# Side chains at a minibinder interface

The target was a ribbon-helix-helix domain-containing protein from Planctomycetaceae: MPQNTLNQYRDDNTREIDLADGSKRSVRMTPLLWEKLEFLQIVEGVTTAELATYALEEMTLQDVTFDRAFRGVVAHLANRWT

The starting design was an 84-residue minibinder: HSIEEIVEELEEIVENGEGDDEELEEILKELLRSLLKIYFALAEAHENASDEEKEEIAEAIERIAEHIRRLLRLLRIVRARMAQ

A model of the two together, with the target as the first chain:
């Protein structure tokens, strides 16, 4: 009997976030960075839409993928806790 | 004054509906920021620790995490009252 592949996800670190225009986008981040994002939203009142807006701008300015830009935005803001 | 004593006092104040909610929100946020500094520092130390050290660090993480959860519950209560 073949082993059961319990997880059809290619990447357990990938989650959807809401953008300012109401659309969704998949983002890959480490569990720790996802946890930092959660606390930023709760404690500081930022939204994923606001962060995604900064990330879209950073994509263009730095010529990086959205994922890399978004991770950078989250890490930068969470730096107040390091 | 220990973190536990501070959290217990804040729980009593918030649950009894005492104090200024705007002031309480700022106090809760400031305390949460301080605890989150410790929490993420411990998470990094845990990543870099030997197998022998990991258990002790994990226990410290769990204790800080419980304080954080309790403060988040209070923050939610205070914010709900402010929104009314």
């Amino acid at each position: 009997m073949p082993q059961n592949t319990l997880n059809q996800y290619r990447d357990d670190n990938t989650r959807e976030i809401d953008l300012a225009d109401g659309s969704k986008r998949s983002v890959r981040m480490t569990p720790l960075l996802w946890e930092k994002l959660e606390f930023l939203q709760i404690v500081e009142g930022v939204t994923t839409a606001e962060l995604a807006t900064y990330a879209l701008e950073e994509m263009t300015l730095q010529d990086v993928t959205f994922d890399r830009a978004f991770r950078g935005v989250v890490a930068h803001l969470a730096n107040r806790w390091t | 004054h220990s973190i536990e004593e501070i959290v217990e006092e804040l729980e009593e104040i918030v649950e009894n509906g005492e104090g200024d909610d705007e002031e309480l929100e700022e106090i809760l946020k400031e305390l949460l920021r301080s605890l989150l500094k410790i929490y993420f520092a411990l998470a990094e130390a845990h990543e870099n620790a030997s197998d022998e050290e990991k258990e002790e660090i994990a226990e410290a993480i769990e204790r800080i995490a419980e304080h954080i959860r309790r403060l988040l519950r209070l923050l939610r209560i205070v914010r709900a009252r402010m929104a009314q």

The site was a helical surface comprising target L32, F39, I42, V43 and W81 and the charged E35, K36 and E44. The binder faced it with its second and third helices. All structures and binding effects here were computed, and only experiments could confirm them.

## The aromatic patch: target F39 and W81

The first variant combined K37A and L72I. Binder K37 had rested against target W81, and binder L72 against target F39. The pair was a probable improvement and became the current lead. A37 kept the tryptophan contact, I72 reached target I42 as well as F39, and binder R33 gained contact with W81. Closer hydrophobic packing may have helped, but neither swap was tested alone.

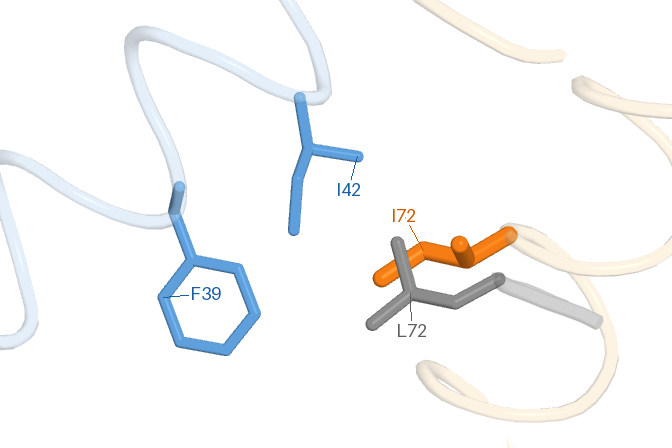
L72I beside target F39 and I42, with the old side chain in gray, the new one in orange and target residues in blue. These views use one predicted model apiece and draw its polar contacts as dashes; the description keeps to bonds found in a majority of the models.

Next came K29H with F40Y. Binder K29 had grazed target V43 and E44, while binder F40 lay among target L32, E35, K36, F39 and W81. Predicted binding worsened sharply, and no reliable pose emerged. Tyrosine's hydroxyl may have been hard to accommodate in such enclosed surroundings, though the histidine could also have been responsible.

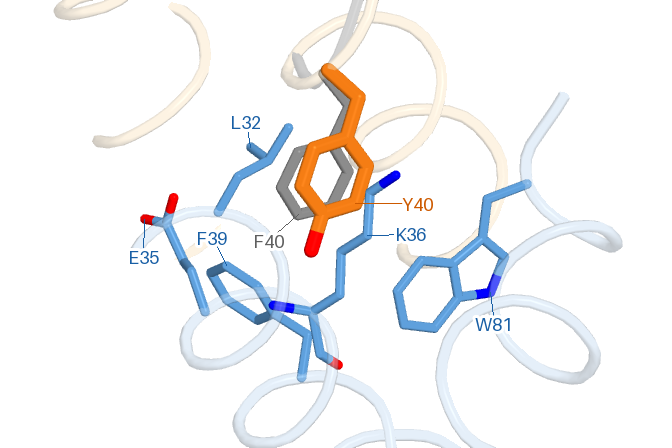
F40Y, laid onto the earlier design's pose, with target L32, E35, K36, F39 and W81.

## The flank: target I42, V43 and E44

R76Q replaced a binder arginine that only brushed target I42. The computed verdict was neutral, and the current lead stayed. Glutamine made no lasting contact, suggesting that the arginine's light touch had contributed little.

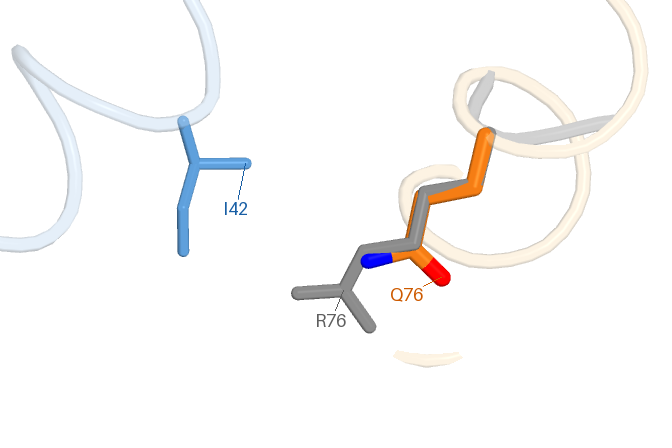
R76Q near target I42.

R33M removed the binder arginine that formed a salt bridge with target E44 and leaned on W81. Computationally, this variant bound less well than the current lead. Methionine touched target V43, R80 and W81, but an uncharged side chain could not pair with E44, and the added packing apparently failed to compensate.

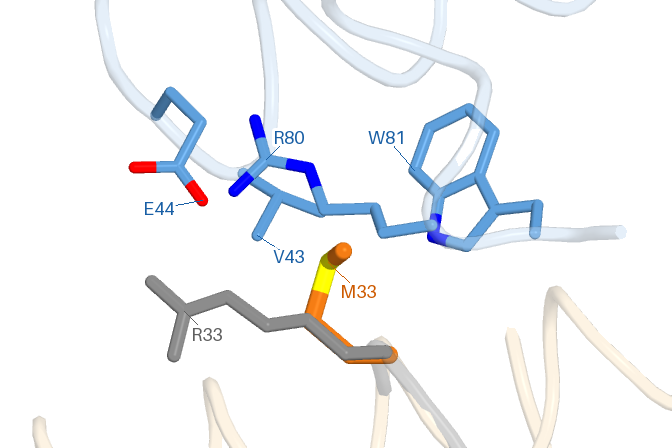
R33M with target V43, E44, R80 and W81.

L75V shortened a binder leucine at the fringe of target I42. With this swap, binding was expected to weaken. Valine had no persistent contact with the target. Leucine's reach may have mattered, as may its greater tendency to form helix.

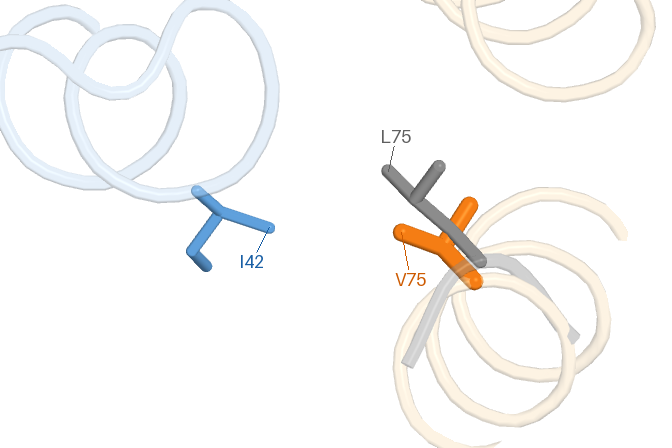
L75V near target I42.

L32Y put an aromatic ring where binder L32 had nestled against target V43. The change greatly decreased predicted affinity and left no trustworthy pose. A rigid ring with a polar tip probably suited this hydrophobic contact less well than leucine did.

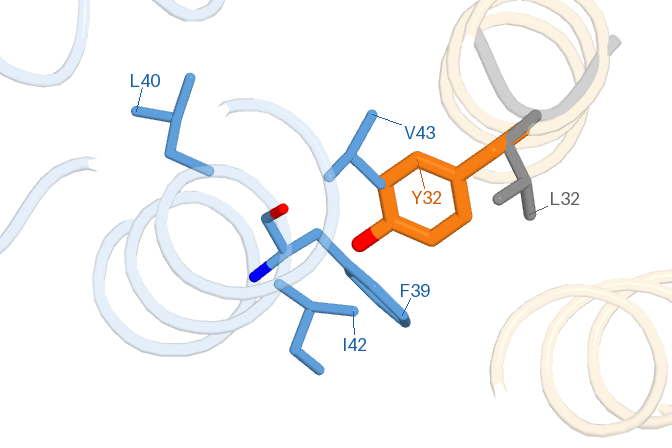
L32Y, laid onto the earlier design's pose, with target F39, L40, I42 and V43.

## Target E35, its neighbours and the binder's N-terminus

A43K lengthened a binder alanine that had no regular contact with the target. It was a probable improvement, and the variant became the current lead. The lysine formed a salt bridge with target E35. Its length and positive charge seemed to turn an idle position into a partner for that glutamate.

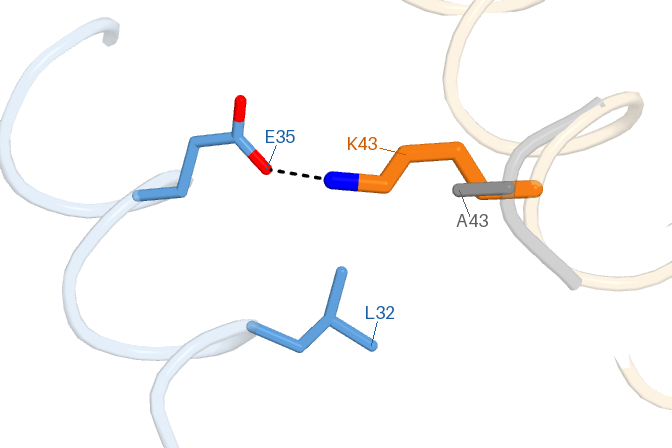
A43K with target L32 and E35.

F40V and K43S together shrank two binder residues: the phenylalanine lying against target F39, W81 and their neighbours, and the lysine paired with target E35. Modelled binding fell steeply, with no dependable pose. Valine offered much less packing surface and serine had no charge, so either or both could have explained the loss.

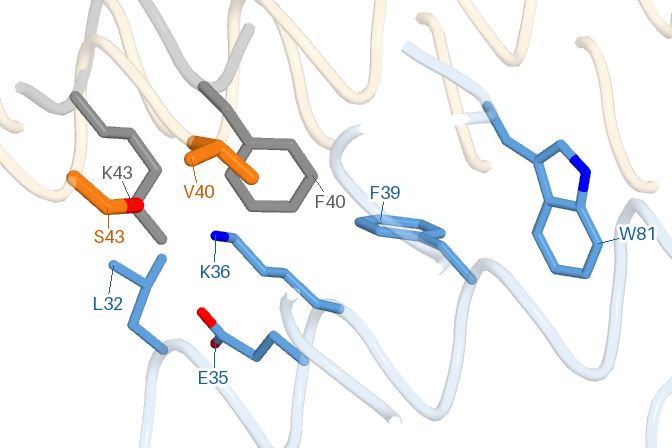
F40V and K43S with target L32, E35, K36, F39 and W81.

H1P changed the binder's first residue, which sat in a loop with no sustained target contact. The predicted verdict was no real change, and the swap was not kept. Proline likewise stayed clear of the target, as befitted a position outside the interface.

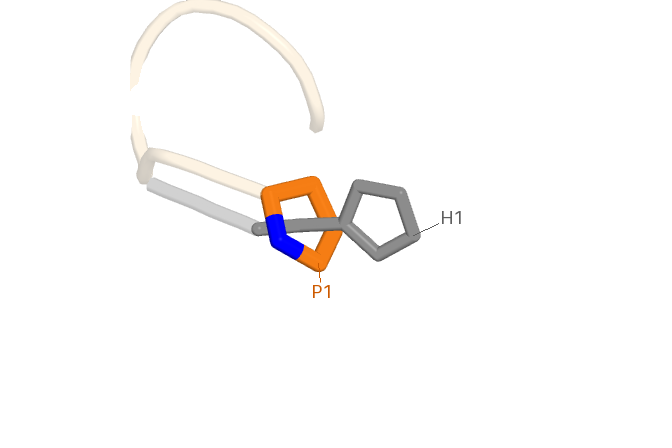
H1P, with no target residue close enough to be drawn.

F40D exchanged the binder ring nestled among target L32, E35, K36, F39 and W81 for a small acid. In the calculations, this variant bound far less well than the current lead, and no convincing pose was found. Aspartate presumably gave up the aromatic packing while bringing a negative charge near hydrophobic groups and target E35. This single swap showed that a change at binder position 40 could disrupt the modelled complex by itself.

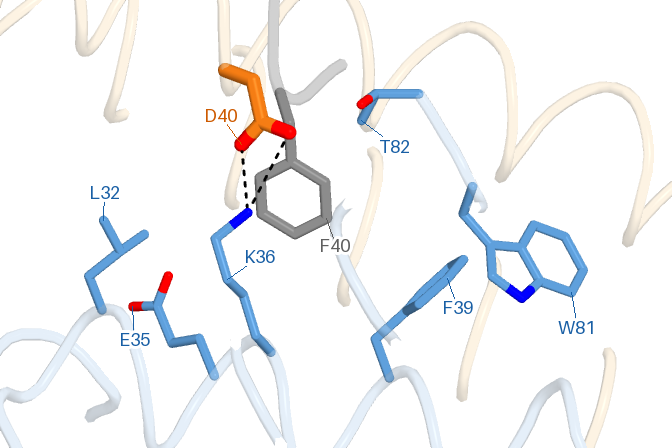
F40D with target L32, E35, K36, F39, W81 and T82.

Y39W and K43A altered two binder partners of target E35: the tyrosine had packed against it and made a hydrogen bond, and the lysine had supplied the salt bridge. With both swaps, binding was predicted to weaken greatly. Tryptophan lay against target L6 and E35 without the hydrogen bond, and alanine made no stable contact. Losing both polar links to the glutamate was the likely cause.

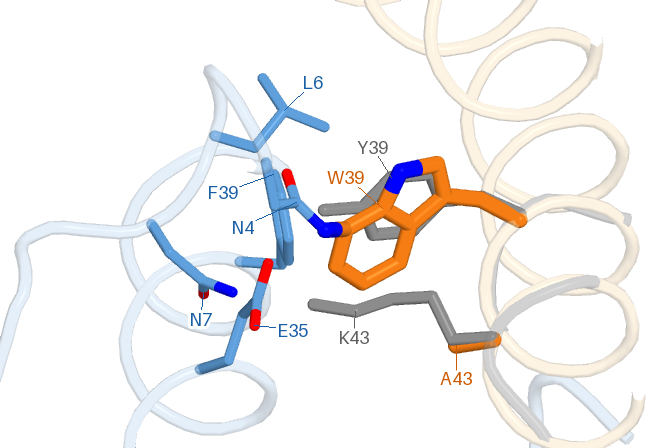
Y39W and K43A, with the old binder laid onto the new pose, beside target N4, L6, N7, E35 and F39.

L32H returned to the binder leucine that sat against target V43. The change cut computed affinity drastically, and the pose became uncertain. Histidine and tyrosine were both flat rings bearing polar atoms, so the two results suggested a preference for an aliphatic side chain here.

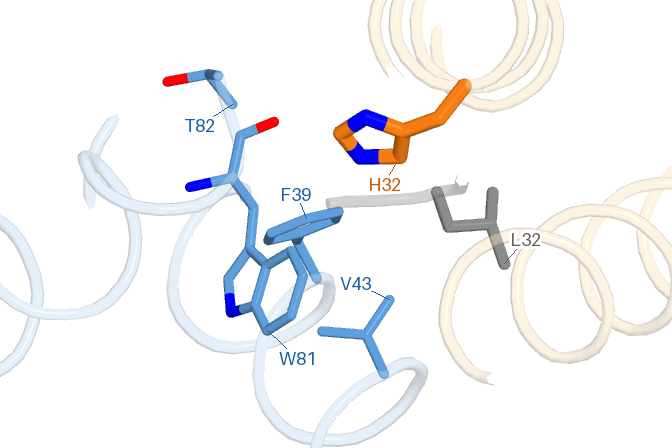
L32H with target F39, V43, W81 and T82.

## Around the rim of the interface

E30R reversed the charge of a binder residue that made no steady contact with the target. It was a probable improvement and was carried forward in the current lead. The arginine did not engage the target either, although binder K43 now also rested on target L32. The contacts offered no direct explanation; longer-range electrostatics or a small shift in the pose may have contributed.

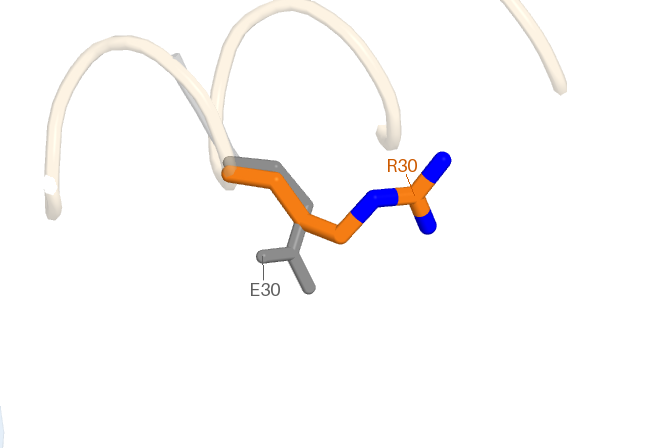
E30R, with no target residue close enough to be drawn.

R33V revisited the binder arginine that paired with target E44 and touched W81. Predicted binding worsened greatly. Valine kept the W81 contact but lost the salt bridge, and binder K43 no longer lay against target L32. Both uncharged replacements at position 33 thus pointed to the value of the E44 pairing, with short valine perhaps recovering less packing than methionine had.

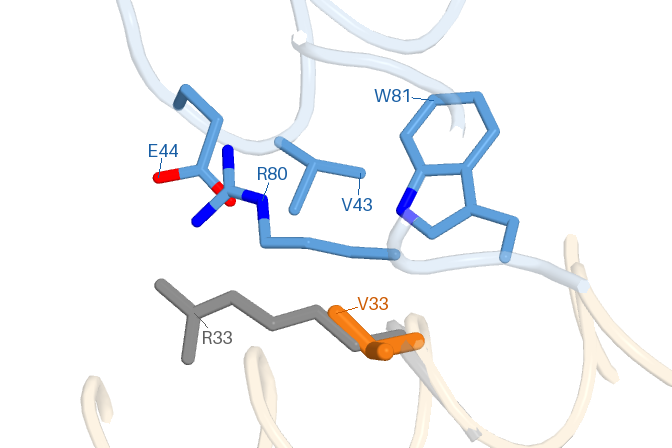
R33V with target V43, E44, R80 and W81.

Y39W was then tried alone, replacing the binder tyrosine hydrogen-bonded to target E35 while leaving binder K43 in place. The computed verdict was a loss. Tryptophan only skimmed target E35 and F39, the hydrogen bond disappeared, and K43 lost its contact with target L32. Tyrosine's hydroxyl seemed better placed for the glutamate. The drop was smaller than with Y39W and K43A together, consistent with a separate contribution from the lysine, although the two comparisons used different leads.

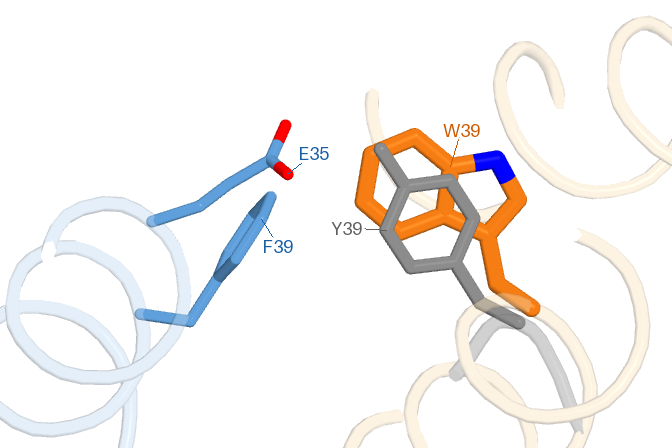
Y39W with target E35 and F39.

K29F replaced a binder lysine that lay along target V43. Computationally, the variant bound much less well than the current lead. Phenylalanine contacted target V43 and E44, and binder R33 now sat close to the like-charged target R80. Removing a positive charge near E44 and bringing R33 near R80 may both have been costly. The earlier variant containing K29H had also put a ring here, although F40Y obscured its effect.

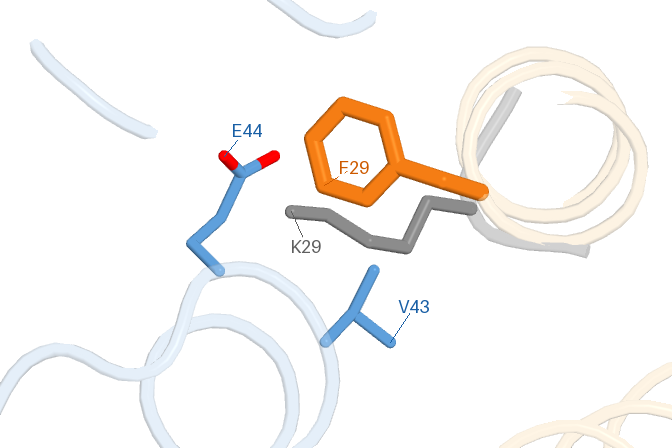
K29F with target V43 and E44.

L75Q made a polar residue of the binder leucine that lightly touched target I42 and V43. With this swap, binding was expected to weaken. Glutamine kept both glancing contacts, so the contacts alone did not explain the result. Together with L75V, it suggested that this position needed both length and hydrophobic character.

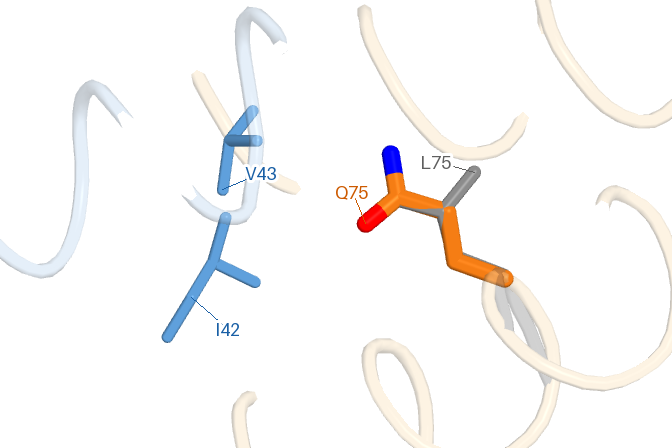
L75Q, with the old binder laid onto the new pose, beside target I42 and V43.

## The whole interface

The best design carried E30R, K37A, A43K and L72I: HSIEEIVEELEEIVENGEGDDEELEEILKRLLRSLLAIYFALKEAHENASDEEKEEIAEAIERIAEHIRRLIRLLRIVRARMAQ

Its modelled interface was confident, and it was predicted to bind far better than the starting design.

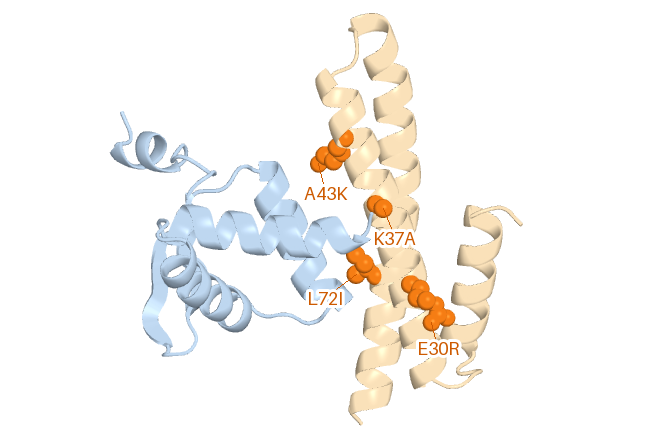
The final complex, with the target in pale blue, the binder in pale orange and the side chains that differ from the start as orange spheres.

The predictions favored a hydrophobic centre, with binder F40 against target F39 and W81 and binder L32 against target V43. Binder L36, I68 and I72 also covered target F39, A37 met target W81 and T82, and R79 hydrogen-bonded to the backbone of target I42 and V43. Of these supporting residues, A37 and I72 were tested only as a pair, and the others were never varied.

Around that centre, the predictions favored specific partners for the target's glutamates: binder R33 for E44, and binder Y39 and K43 for E35. They also preferred lysine at binder position 29, leucine at 75 and, for less clear reasons, arginine at 30, while binder positions 1 and 76 tolerated the swaps tried. The changes to avoid in the binder were rings at 29 or 32, uncharged residues at 33, tryptophan at 39, an acid at 40, and a shorter or polar residue at 75.